Designing a minibinder against a nuclear transport factor 2 family protein

Tryptophan is the signature residue of this site, recurring in a loop, a helix and a strand among charged side chains. The target is a nuclear transport factor 2 family protein, and the binder is an 88-residue helical miniprotein. All structures and effects on binding here are a model's informed guesses, not measurements.

Target sequence: MMKNKEEEAEAEIKEMVDQETQAWDNQDVDKLMGIFHHDMVWPWPRTPQSHDPLDWIFELGRFNYERWRKEWTELFASHRLVHNNRKIVKINVSKEADGAFAVVDVDTLWQRISDGKDFHWHGRACKIYTKLNDKWKMISHTGLLDYSSRQN

Starting binder: MSEKVKEILDLIEEAIEDIPEEERQELIQRAADIYDSLSDEERQEFFDEFEKRFGRGLAYLIMMFFQGNAYEALKYLVEFLMIRKKAQ

Folding the sequences together gives this model.
Amino acid sequence: MMKNKEEEAEAEIKEMVDQETQAWDNQDVDKLMGIFHHDMVWPWPRTPQSHDPLDWIFELGRFNYERWRKEWTELFASHRLVHNNRKIVKINVSKEADGAFAVVDVDTLWQRISDGKDFHWHGRACKIYTKLNDKWKMISHTGLLDYSSRQN
Amino acid sequence: MSEKVKEILDLIEEAIEDIPEEERQELIQRAADIYDSLSDEERQEFFDEFEKRFGRGLAYLIMMFFQGNAYEALKYLVEFLMIRKKAQ
């Protein structure tokens, strides 16, 4: 059976999320940096409860490739990965199959090697991808938002 | 350098010294209050000036992932700097 291009793109985005998870798991800075587009735009919710984009800011400015390479490198040198649980909740692909987003629940726990302090990344992210020259790149990320206090 | 950015950096520099923990926590709280009042431009200036004064660190990543909890973020950062200072 021939898969339509939307099903193929969904599988490719699942692989993108899995490859990013592997990069974190192996502390592979180069692989991690290869997933991000060099000109990625990263608006940031002011708090984990800032679900309304009216509360978002460019707290850290535009993504800076050299700064983030240094930040990830220092993180991996100074912290031990305790667990990295990434659960894909949703993938949606444009009808052109060249734009996509993934909703991912993140629970990543680092422990500072020098004193054992916890550094916990926890929340739901929306990761936005575009296909450029036959390669998917992440072009935006919503940060980590906490929906646990919202009763439905 | 803005007055607020200088004050935060001076508070951090004082907080990494060998002082009582209660005093350190008060300095960190004051720094956090000022940080929360910074404009976007002042926040960018803070990170640039932080790197000049304290060298390489995880300041951007820490502030990003403590997300809106400036006190805990700056406490984590001060503790990190204290550990590095003792190791040198």

Each step mutates the binder, building on the best design so far and being compared with it.

1. Q: What do F65G, E79P and I83F do together? A: They are predicted to destabilize the complex greatly, leaving no reliable pose. Binder F65 had packed against target F119, W121 and L144, E79 had paired with target R112 and K117, and I83 had touched target S114 and D115. Losing a ring, losing a charge or putting proline in a helix could each be responsible.

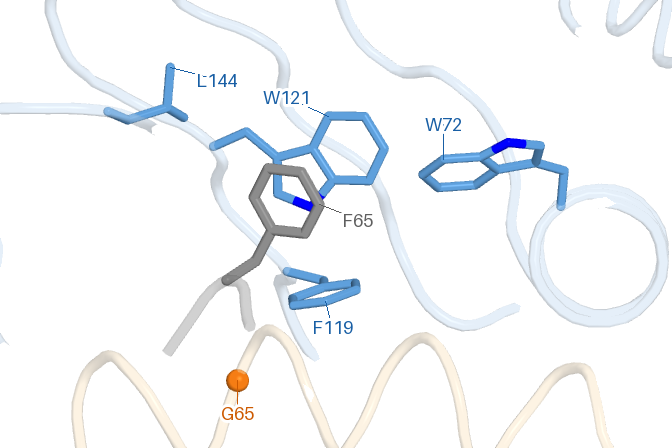
F65G overlaid on the earlier pose, with the old side chain gray, the new residue orange, and target W72, F119, W121 and L144 blue. Only one of the repeated predictions is pictured each time, with dashes for its possible hydrogen bonds; some don't hold up in repeat predictions, and the text doesn't count them.

2. Q: How does R56P, in a binder loop, fare? A: Predicted binding is about unchanged, and the starting design stays. The arginine's salt bridge to target E74 disappears, and proline only grazes target K70. That bridge seems dispensable.

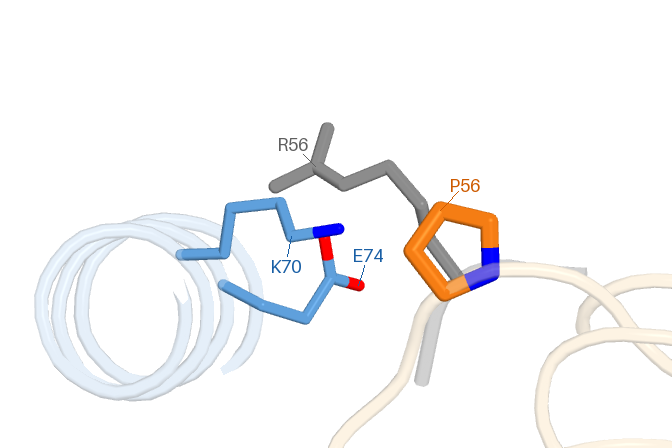
R56P near target K70 and E74.

3. Q: What about L61Y with F65M, both in helix 4? A: The pair is predicted to bind worse. Tyrosine reaches target W68 and W121 and hydrogen-bonds to W72, but gives up leucine's contacts with target E71 and L75. Methionine keeps the phenylalanine's partners and adds target W44. Fit may matter more than added contacts, though neither mutation is tested alone.

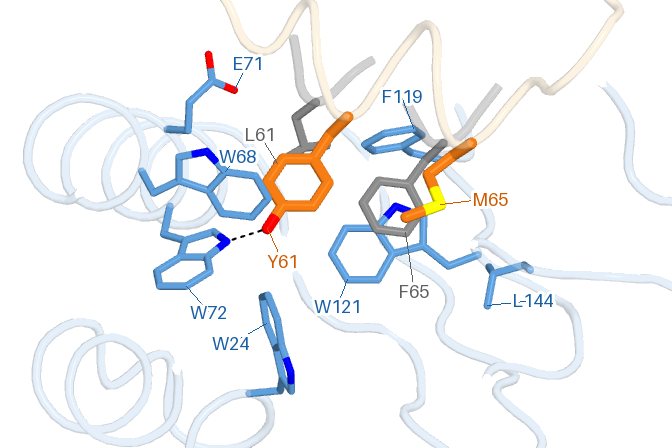
L61Y and F65M among target W68, E71, W72, F119 and W121.

4. Q: Where do D40E, Q67G and F80M lead? A: To a large predicted loss, with no dependable pose. Binder D40 had only brushed target I57, while F80 lay against target S78 and R112. Glycine removes the loop side chain that rested on target W44, T47 and P48, one possible cause.

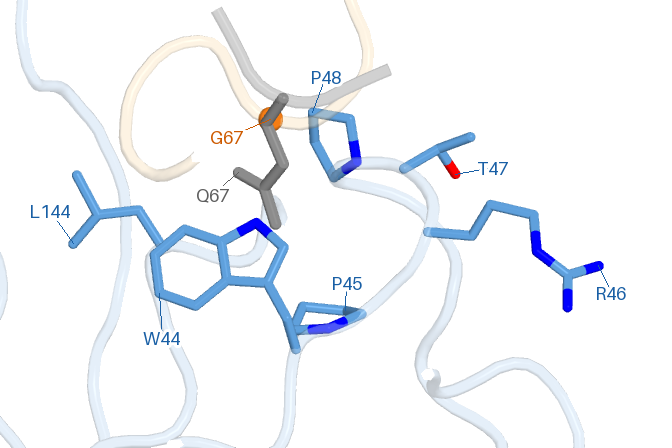
Q67G beside target W44, T47 and P48.

5. Q: What happens with Y60P and M64G in helix 4? A: The modelled interface improves, and both mutations are carried forward. Proline packs on target W68 and E71, where tyrosine had touched L60, R67 and E71. Glycine sheds methionine's packing but keeps the backbone hydrogen bond to target W44. Binder Q44 gains hydrogen bonds to target R67 and the E59 backbone, and binder G57 gains one to target E74. Smaller residues may let the helix settle more snugly, with proline tolerated near its start.

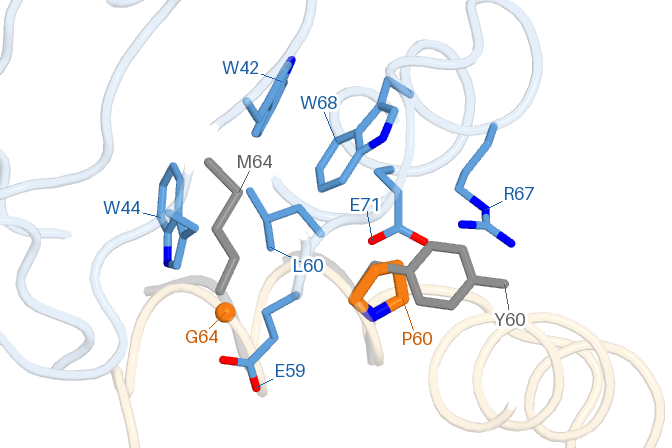
Y60P and M64G near target W44, L60, R67, W68 and E71.

6. Q: How do R56M, L61I and Y76F fare? A: They are predicted to weaken binding sharply, and no trustworthy pose emerges. Binder L61 had nestled among target W68, W72, L75 and F119, where isoleucine's branching may fit poorly. Phenylalanine lacks the hydroxyl that likely bonded binder Y76 to target H79, and methionine cannot form a salt bridge with target E74.

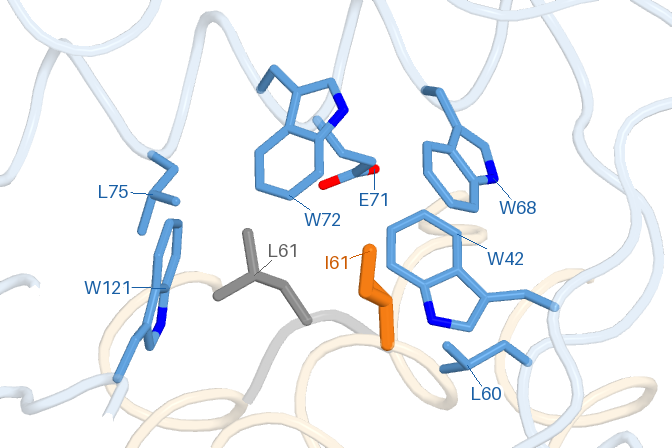
L61I among target W68, W72 and L75.

7. Q: What does F80M do alone? A: It makes no real predicted difference and is not kept. Methionine still packs on target R112 but leaves S78, and binder G57 loses its bond to target E74. A ring appears unnecessary here, which points to the other mutations in step 4.

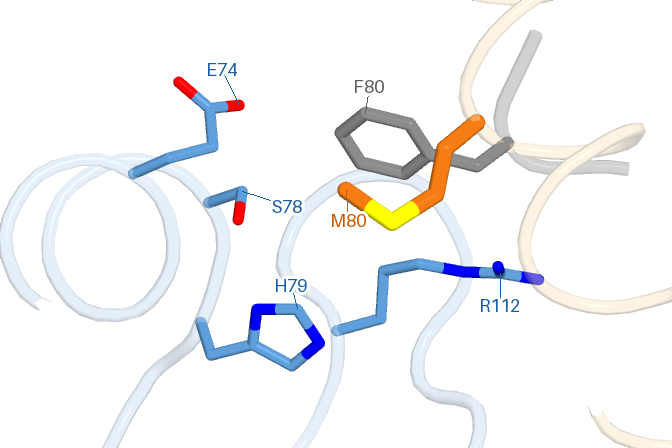
F80M near target S78, H79 and R112.

8. Q: And L61F, Q67N and E79R together? A: The modelled interface deteriorates severely, without a credible pose. Phenylalanine may crowd leucine's hydrophobic pocket, and asparagine may be too short for glutamine's hydrogen bond to the backbone of target L144. Arginine puts a positive charge beside target R112 and K117. Their separate effects are unknown.

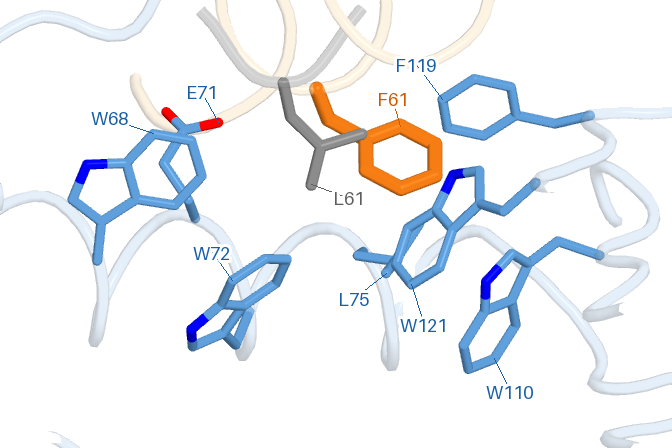
L61F overlaid on the earlier pose, among target W68, W72, L75 and F119.

9. Q: What follows from L61N alone? A: A large predicted loss. Leucine's packing on target W68, W72, L75 and F119 vanishes, and asparagine merely skims target L60. Hydrogen bonds from binder Q44 to target E59 and binder G57 to target E74 also go. A polar amide seems ill suited to this greasy pocket.

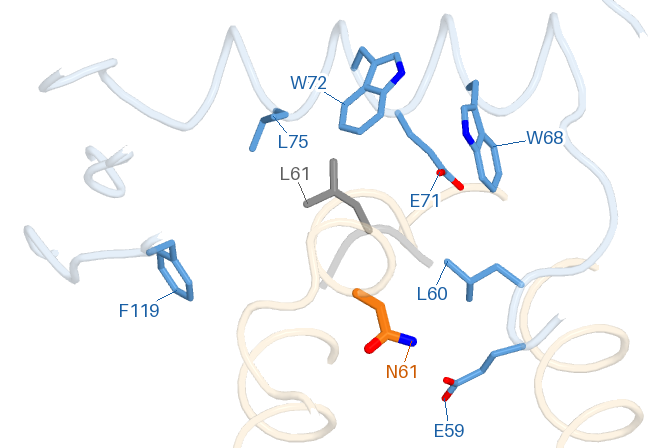
L61N with target L60, W68, W72, L75 and F119.

10. Q: What comes of M63L with Q67G? A: This variant is predicted to bind much worse. Either residue at binder position 63 hardly reaches target E59. Glycine gives up glutamine's packing on target T47 and P48 and its bond to the L144 backbone, and binder Q44 loses both hydrogen bonds. Q67G is the likelier culprit, though it is not isolated.

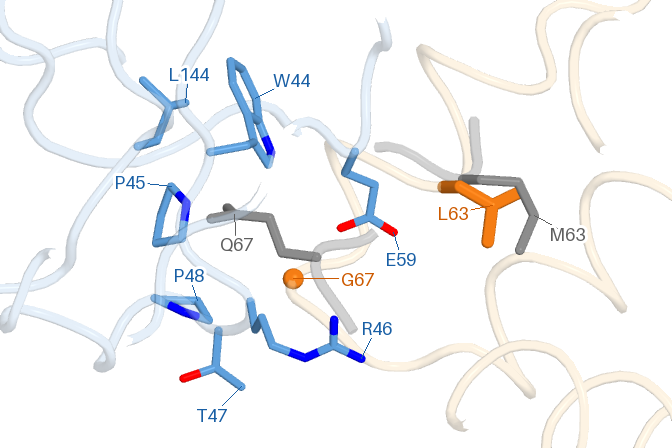
Q67G and M63L near target T47, P48, E59 and L144.

11. Q: How about M63R and F80Y? A: They are predicted to destabilize the complex heavily, and the pose becomes uncertain. Binder M63 had scarcely touched target E59, and tyrosine adds only a hydroxyl to the ring beside target S78 and R112. The earlier contacts do not explain this result.

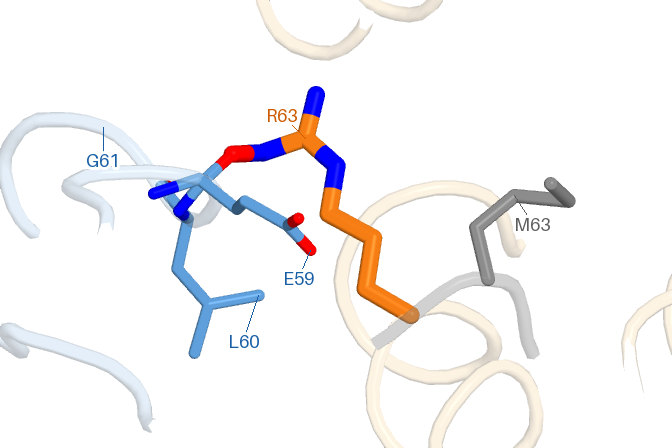
M63R near target E59, L60 and G61.

12. Q: What do D48Q, F66Y and Q67M bring? A: A steep predicted loss. Glutamine at binder position 48 forfeits aspartate's salt bridge to target R67, while tyrosine stays on target F119. Methionine packs along target W44, P45, T47 and P48 but cannot replace the hydrogen bond to L144. Binder Q44 and R56 lose polar contacts too, so extra packing apparently fails to compensate.

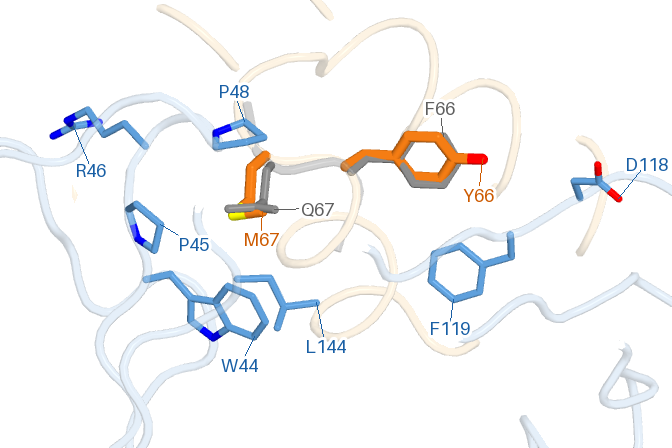
Q67M and F66Y near target W44, P48, F119 and L144.

13. Q: What is the effect of R56K, L61Q and Y76A? A: They are predicted to weaken binding greatly, leaving no convincing pose. Lysine keeps the charge near target E74, but glutamine brings an amide into the hydrophobic pocket. Alanine removes the ring that lay on target R112, K117 and F119. Either of the latter two could be costly.

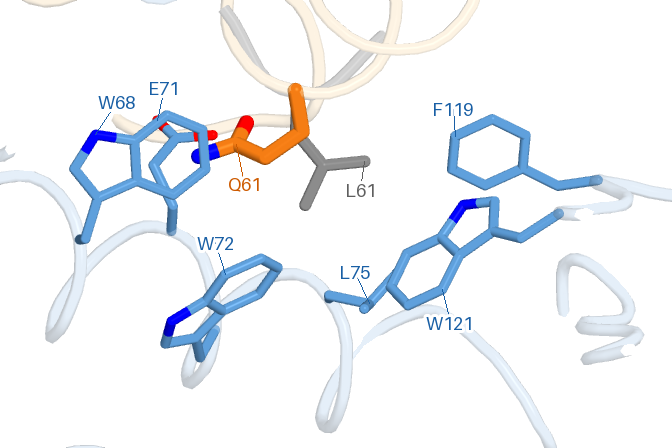
L61Q overlaid on the earlier pose, among target W68, W72, L75 and F119.

14. Q: What does E79I do by itself? A: It is predicted to bind far worse, with no reliable placement. Glutamate in helix 5 had formed salt bridges with target R112 and K117, which isoleucine cannot. That pairing seems to outweigh any repulsion from nearby target D115.

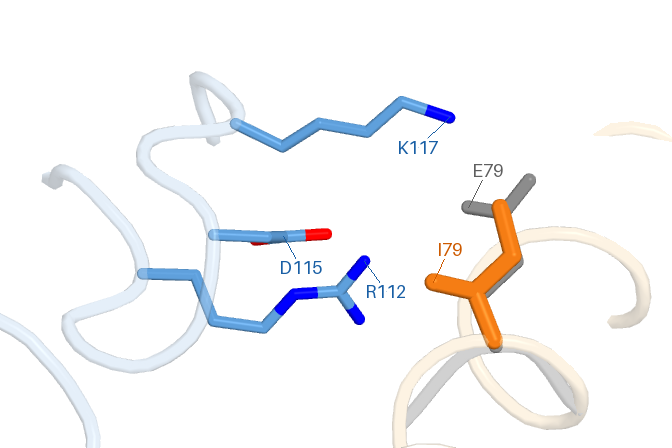
E79I overlaid on the earlier pose, beside target R112, D115 and K117.

15. Q: How do R56M, F80M and R84K fare? A: They give a predicted gain, and all are carried forward. Methionine 56 gives up the salt bridge to target E74, methionine 80 trades target S78 for H79 while keeping R112, and position 84 still has no lasting contact. Binder E51 now packs on target K70. F80M alone was neutral, and these contacts offer no clear explanation.

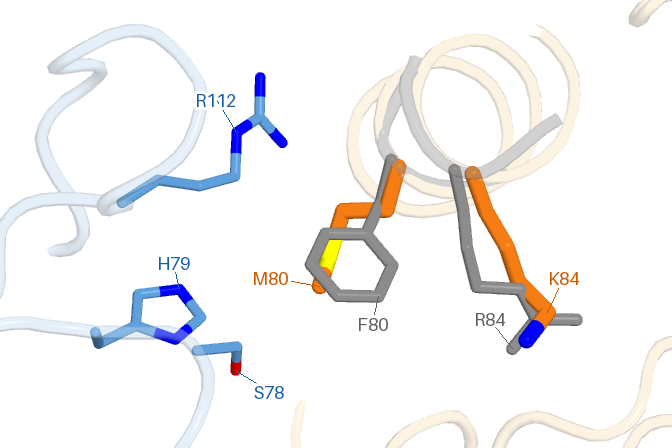
F80M and R84K, with target S78, H79 and R112.

16. Q: What about D40I in helix 3? A: It is predicted to strengthen binding and is kept. Aspartate had only grazed target F58, whereas isoleucine packs on both I57 and F58. A nonpolar side chain probably suits this hydrophobic loop better. Binder L61 also regains target E71, while binder E51 leaves target K70.

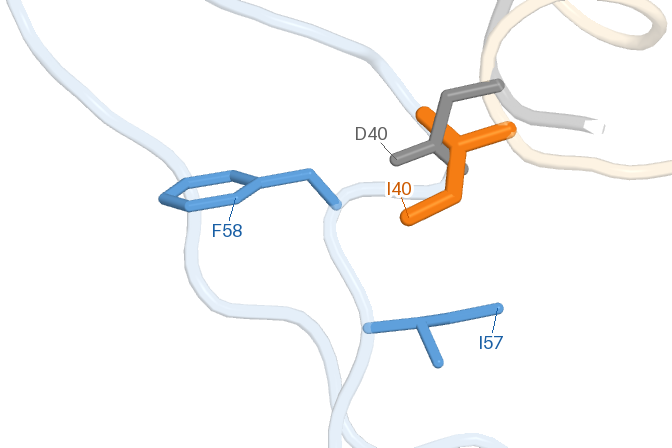
D40I beside target I57 and F58.

The best design overall carries D40I, R56M, Y60P, M64G, F80M and R84K. It is predicted to bind far better than the start, with a confidently modelled interface.

Final binder: MSEKVKEILDLIEEAIEDIPEEERQELIQRAADIYDSLSIEERQEFFDEFEKRFGMGLAPLIMGFFQGNAYEALKYLVEMLMIKKKAQ

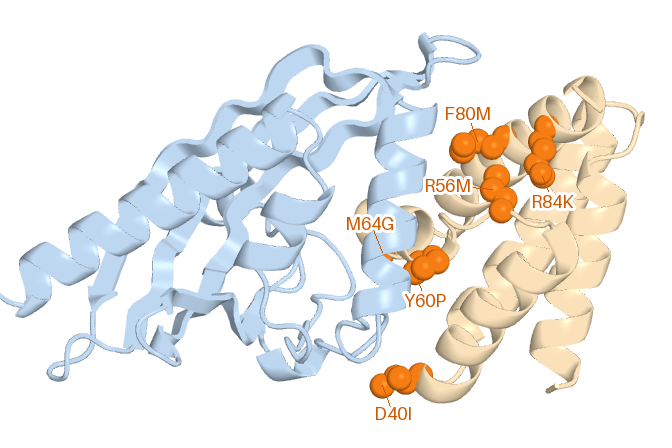
The final complex, with the target pale blue, the binder pale orange and the changed side chains as orange spheres.

What does this target want? The predictions favor leucine at binder position 61, against target W68, W72, L75 and F119; glutamate at 79, facing target R112 and K117; and a hydrophobic residue at 40, on target I57 and F58. Single mutations support each. Proline at 60 and glycine at 64 are favored as a pair.

On evidence from combined mutations only, the predictions also favor keeping binder F65 against the target's aromatic rings, Y76 by target H79 and R112, Q67 bonded to the target's backbone, and D48 paired with target R67. Binder positions 56 and 80 allow some variety. The changes to avoid are a polar side chain at 61, loss of the negative charge at 79 and, less certainly, other shapes at 61 or glycine at 67.